# Reading a minibinder interface, swap by swap

The target is a response regulator from Zetaproteobacteria, possibly a single domain of the protein. All structures and binding outcomes here come from computation, and none from experiment.

Target sequence: MLLAEDDEALAFLLEEYLVEAGYDVTVFRRGDDALAALKSEHFDLVLTDIVMPGADGLSLLAHVREQEGDTLVILMTGYSGIENALHAVEQGAYDFVSKPFQLPEIRVRLDNAARYQQLLRRWLEATGGALVTIDTQRSAGMAAVRAYGRQLGGGRS

Starting design: SDPVERHLAEVLRRYPDDPAVRRFAESIRLLRRIAAERPPDEETLRAAAELNLDFLDLMERFIEKLEEIRRQ

The binder has 72 residues, so any higher residue number below belongs to the target. Its third helix lies along a target helix, setting L56, M59, F62 and I63 against a surface formed by Y116, L119 and W123. Alongside, binder D57, E60 and E67 form salt bridges with target R115 and R122. The binder's first two helices reach target I134 and its surroundings, while the beginning of helix 3 meets target Y148.

Each variant is built on, and compared with, the current lead: the best design so far.

## 1. I63→M

Binder I63, in helix 3, packs against target L119, R122 and W123. What happens with a longer, unbranched side chain?

Prediction: The swap destabilizes the complex. Methionine keeps R122 and W123 but loses L119, suggesting that compact isoleucine fits this patch more closely.

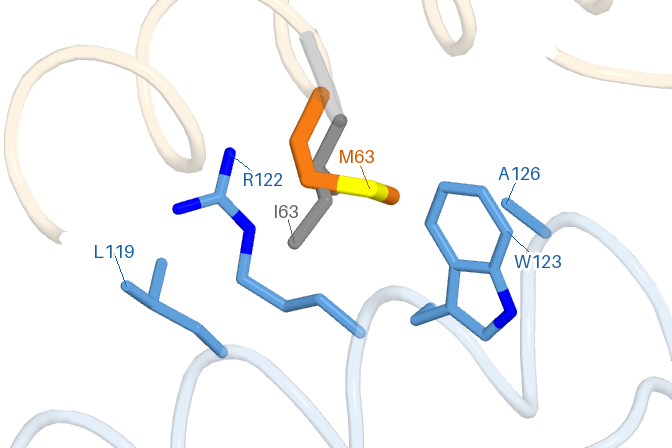
I63→M beside target L119, R122 and W123, with the old side chain gray, the new one orange and target residues blue. These views use one predicted model apiece and draw its polar contacts as dashes; the discussion ignores those that don't recur across predictions.

## 2. N52→Q + L58→D

In helix 3, N52 rests on target M142, while L58 has no lasting target contact. How do a longer amide and a new acid fare?

Prediction: Binding is improved, and this variant becomes the current lead. Q52 still meets M142, which binder L31 now touches too, while D58 makes no steady contact. Closer packing around M142 may help, but neither swap can be credited alone.

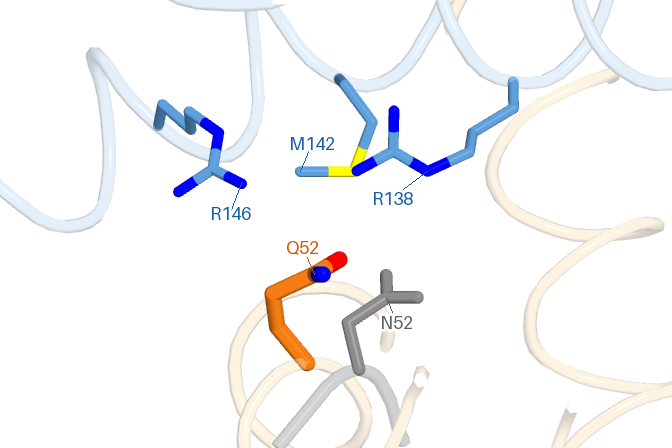
N52→Q near target R138, M142 and R146.

## 3. E42→W

E42, early in helix 3, lies against target Y148. What does a large aromatic ring do here?

Prediction: Binding is essentially unchanged, so the lead stays. Tryptophan touches both Y148 and L152, but added contact at this edge of the interface apparently counts for little.

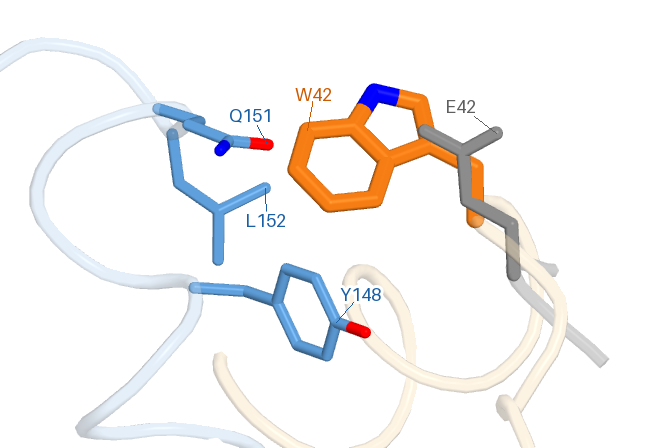
E42→W near target Y148, Q151 and L152.

## 4. L45→F + F55→Y

On helix 3, L45 packs against target A144, V145 and Y148, and F55 against Y116 and R138. What follows from enlarging both?

Prediction: The pair destabilizes the complex. F45 loses A144, while Y55 keeps the same partners. The ring at 45 may fit awkwardly, or the hydroxyl at 55 may be costly to bury; this variant cannot distinguish them.

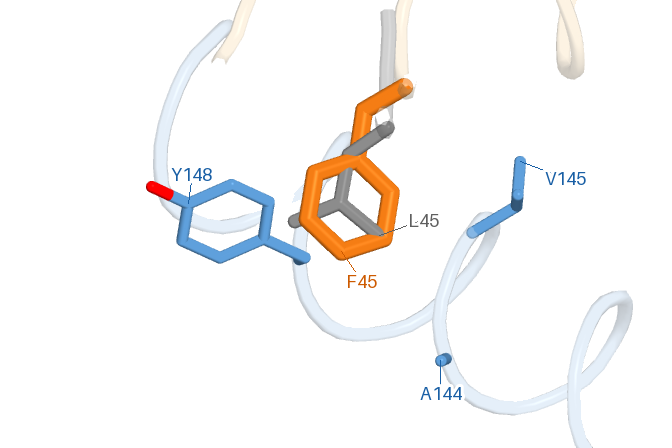
L45→F beside target A144, V145 and Y148.

## 5. R38→Y + E67→K

Loop residue R38 forms a salt bridge with target E90, and E67 in helix 3 forms one with R122. What if one turns aromatic and the other positive?

Prediction: Binding is reduced. Both bridges disappear, with Y38 moving to A144 and K67 to A126. Placing lysine near a target arginine is a plausible cost, although either swap could be responsible.

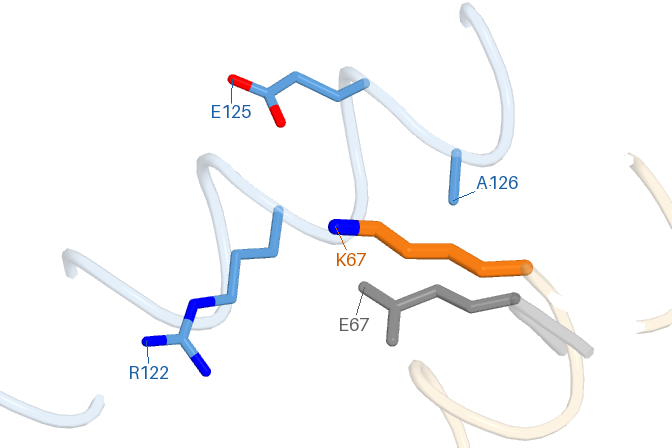
E67→K near target R122, E125 and A126.

## 6. L45→I

The lead's L45 contacts target A144, V145 and Y148. Does the position of its branch matter?

Prediction: The complex is about as stable as before, and leucine stays. Isoleucine retains only Y148, so the other contacts seem dispensable. Losing A144 is therefore unlikely to explain variant 4 by itself.

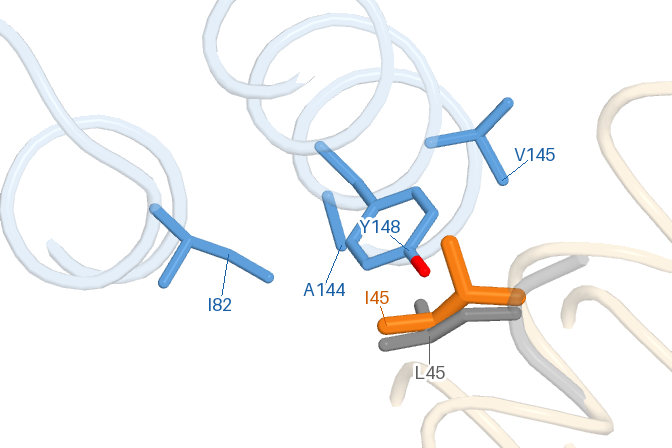
L45→I near target I82, A144, V145 and Y148.

## 7. A49→I

A49, in helix 3, only grazes target V145 and Y148. What does a bigger hydrophobic group do there?

Prediction: Binding is sharply reduced. I49 reaches Y148 and L152, but the binder shifts, and its V4 and I28 come away from target I134. Alanine probably leaves clearance that the original placement needs.

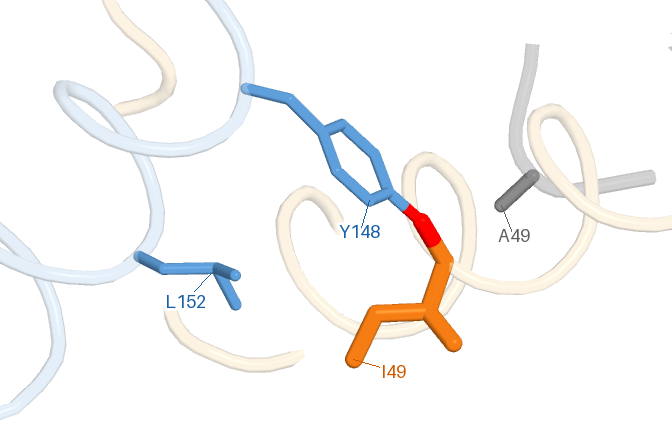
A49→I near target Y148 and L152, with the old binder laid onto the new pose.

## 8. A49→L + D57→E

A49 skims target V145 and Y148, while D57, further along helix 3, forms a salt bridge with R115. How does lengthening both play out?

Prediction: The complex is strongly destabilized. The binder moves again, putting L49 on target F96 and leaving E57 only faintly touching R115. The resemblance to variant 7 points to bulk at 49, though the lost bridge may contribute.

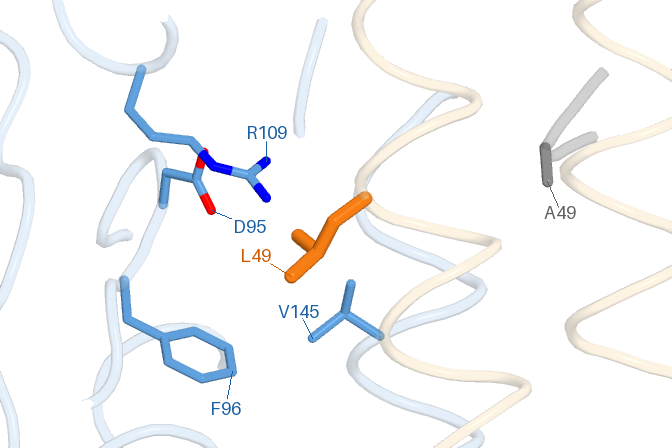
A49→L near target F96, R109 and V145, with the old binder laid onto the new pose.

## 9. A35→V + A48→I

A35 in helix 2 sits on target A140, and A48 in helix 3 brushes V145. What happens when both become branched?

Prediction: Binding is reduced. The binder repositions and loses its hold on target I134. V35 now meets A147 and makes a backbone hydrogen bond to Q151, while I48 finds no steady partner. Crowding at either site could be the cause.

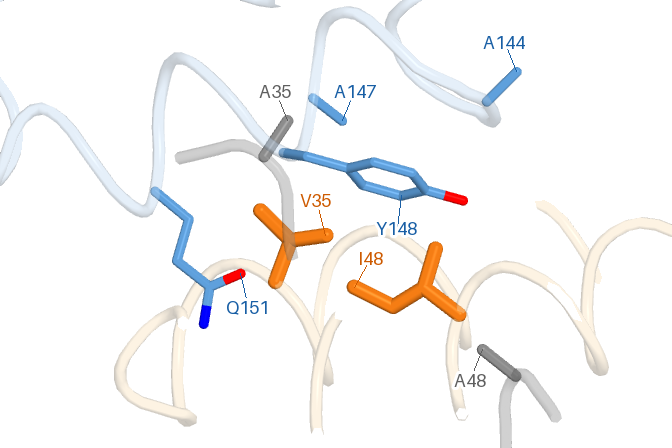
A35→V + A48→I near target A144, A147, Y148 and Q151, with the old binder laid onto the new pose.

## 10. D2→N

D2, in the binder's opening loop, lightly touches target T133 and Q137. What comes of removing its charge?

Prediction: This swap destabilizes the complex. N2 still grazes T133, but the binder shifts and helix 2 loses contacts with target Q137, R138 and G141. The slight contacts at position 2 do not explain that movement.

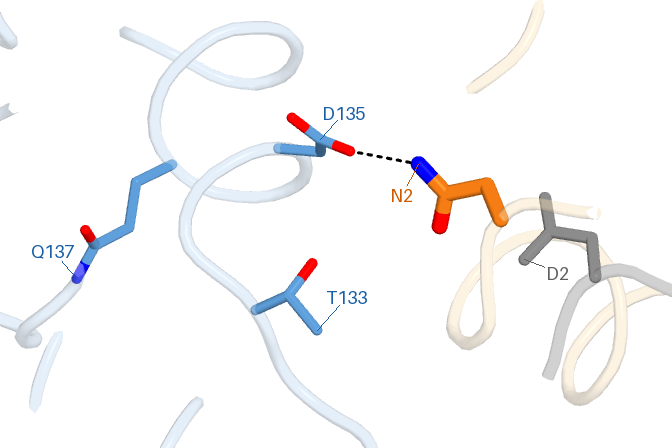
D2→N near target T133, D135 and Q137.

## 11. E60→I

E60, midway along helix 3, bridges target R115 and R122 and packs against L119. How does a hydrophobic side chain compare?

Prediction: Binding is greatly reduced. Isoleucine keeps the L119 contact but cannot pair with either arginine. With no other contacts changing, the missing negative charge is the likely reason.

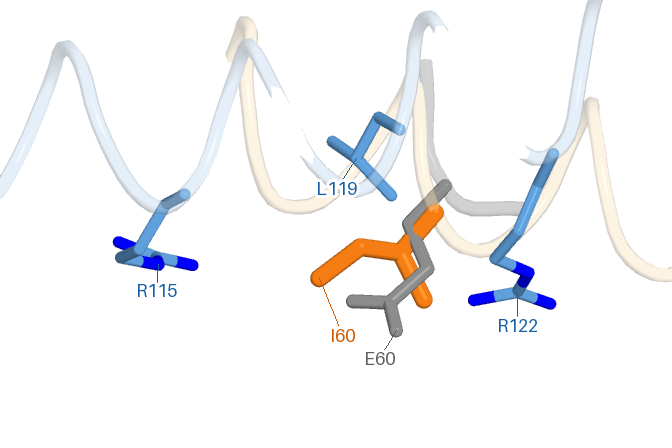
E60→I beside target R115, L119 and R122.

## 12. R46→K + R70→N

Toward opposite ends of helix 3, R46 leans on target Y148 and R70 hydrogen-bonds to the backbone of A126. What happens when both arginines are replaced?

Prediction: Binding is effectively unchanged, and the lead stands. K46 and N70 preserve the same contacts, suggesting that neither role specifically requires arginine.

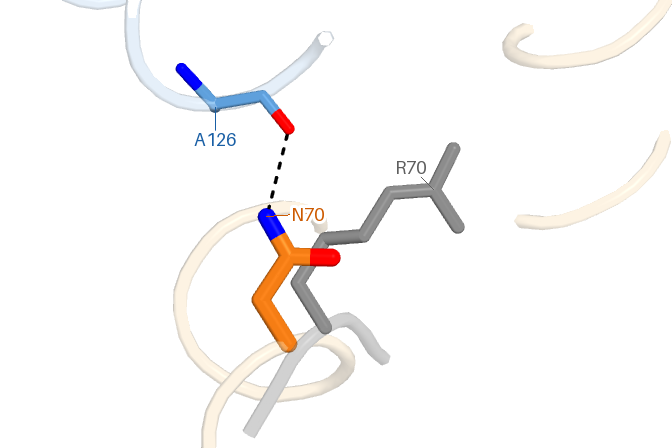
R70→N beside target A126.

## 13. H7→S

H7, in helix 1, packs against target W123 and T127. What does a small polar residue do in its place?

Prediction: Stability stays about level, so histidine is retained. Serine keeps W123 but loses T127, while binder V4 gains contact with W123, perhaps compensating for the missing ring.

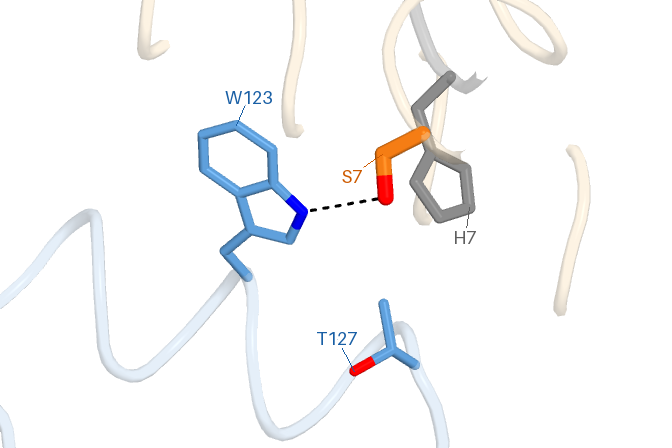
H7→S beside target W123 and T127.

## 14. M59→L

M59, in helix 3, lies against target Y116, L119 and L120. How does a branched residue of similar size behave?

Prediction: The complex is destabilized. L59 trades L120 for W123, and binder I28 loses target I134. Methionine's flexible reach may suit this recess better.

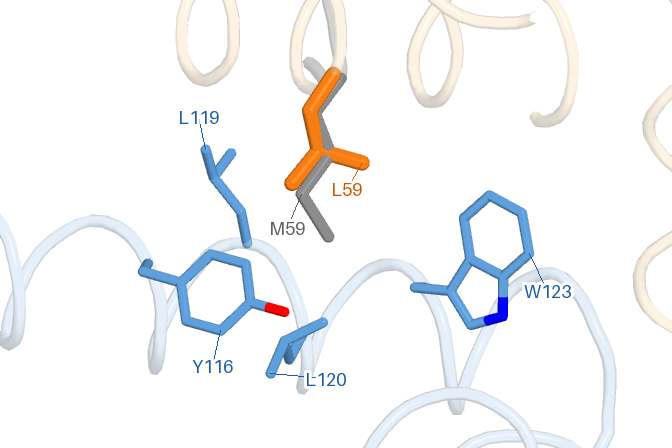
M59→L among target Y116, L119, L120 and W123.

## 15. H7→S + I63→L

Binder H7 touches target W123 and T127, and I63 touches L119, R122 and W123. What results from changing both neighbors of the tryptophan?

Prediction: Binding is reduced. S7 barely reaches its partners, while L63 keeps those of isoleucine. Since H7→S alone was neutral, I63→L or the combination is implicated. Together with variant 1, this suggests that shape matters at 63.

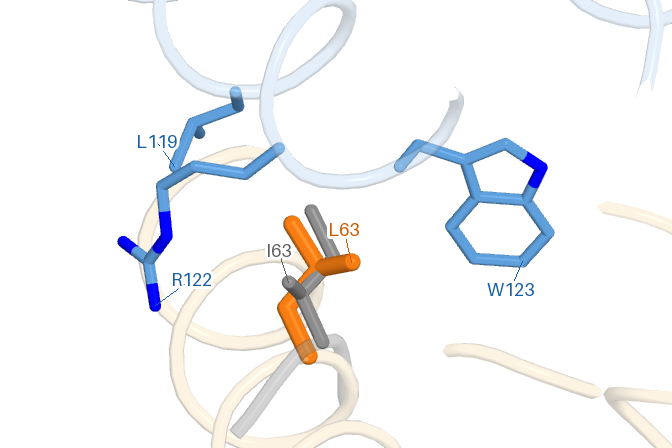
I63→L beside target L119, R122 and W123.

## 16. D54→G

D54, in helix 3, makes no persistent contact with the target. What happens without its side chain?

Prediction: The swap stabilizes the complex and joins N52→Q + L58→D in the current lead. G54 has no steady partner either, and binder R38 loses its bridge to target E90. The contacts do not explain the gain, and glycine usually disfavors helices.

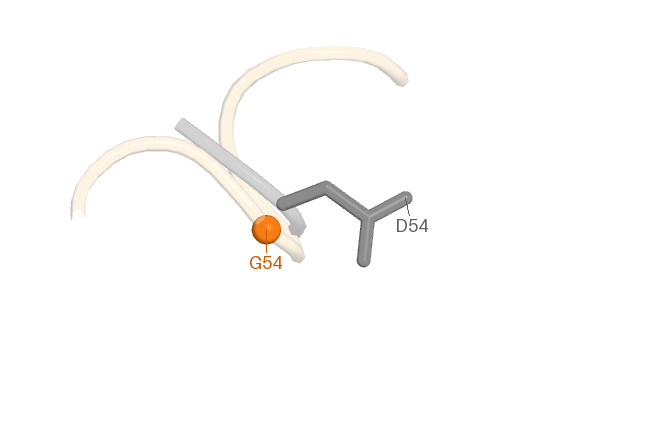
D54→G, with no target residue close enough to be drawn.

## 17. F55→N

In the current lead, F55 of helix 3 rests on target Y116. How does a small amide compare with the ring?

Prediction: Binding is reduced. N55 has no lasting target contact, and binder L31 and Q52 both lose M142, although the bridge from R38 to target E90 returns. The ring probably supports neighboring contacts as well as its own.

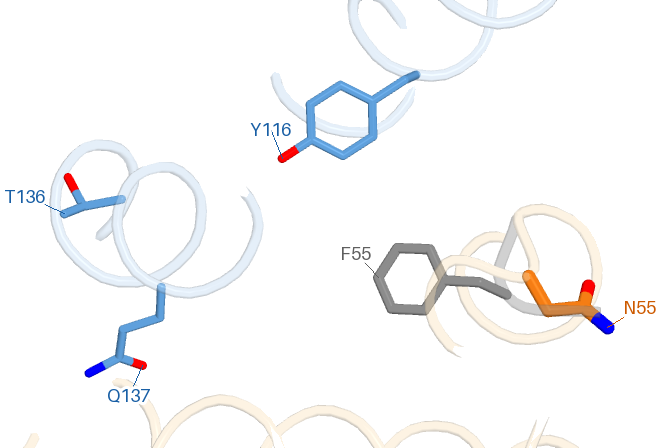
F55→N near target Y116, T136 and Q137.

## 18. F62→G + E67→I

Late in helix 3, F62 packs against target W123 and E67 pairs with R122. What follows from removing the ring and the charge?

Prediction: The complex is markedly destabilized. G62 loses W123, and I67 only brushes R122 and A126. Lost aromatic packing, the broken bridge and a more flexible helix could all contribute; their shares are unknown.

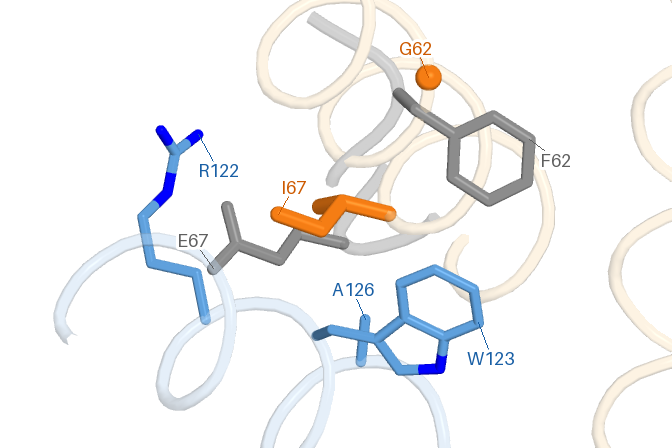
F62→G + E67→I near target R122, W123 and A126.

## The resulting design

The best design is variant 16, carrying N52→Q + L58→D + D54→G. Its predicted binding is greatly improved over the start, and its interface is modelled with confidence.

Final sequence: SDPVERHLAEVLRRYPDDPAVRRFAESIRLLRRIAAERPPDEETLRAAAELQLGFLDDMERFIEKLEEIRRQ

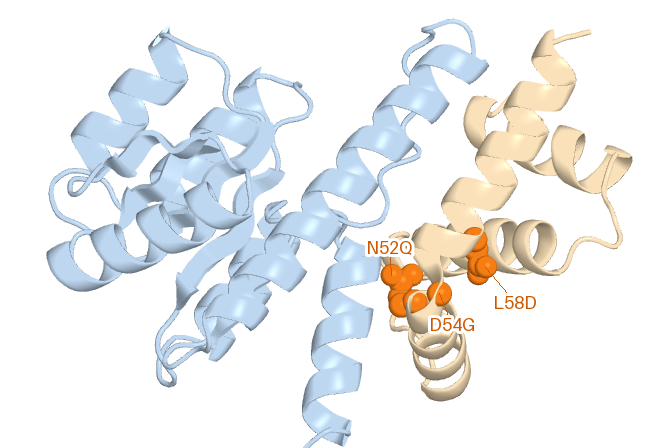
The final complex, with the target pale blue, the binder pale orange and side chains that differ from the start shown as orange spheres.

## What this target wants

The predictions favor a binder helix with well-fitted hydrophobic side chains along target Y116, L119, L120 and W123. That means phenylalanine at binder position 55, methionine at 59 and isoleucine at 63. L56 and F62 also line this surface, though neither was tested alone.

Beside that strip, they favor acids facing target R115 and R122. The evidence is clearest for binder E60; D57 and E67 were changed only alongside other swaps. The favored design also has Q52 against target M142, with G54 and D58 making no steady contact, for reasons that remain uncertain.

Binder positions 7, 42, 46 and 70 tolerate the replacements tried, and 45 accepts isoleucine. The predictions argue against bulk at 49, enlarging 35 and 48 together, asparagine at 2, and removing the charge at 60. Keeping the binder seated appears to matter more than adding contacts at its edge.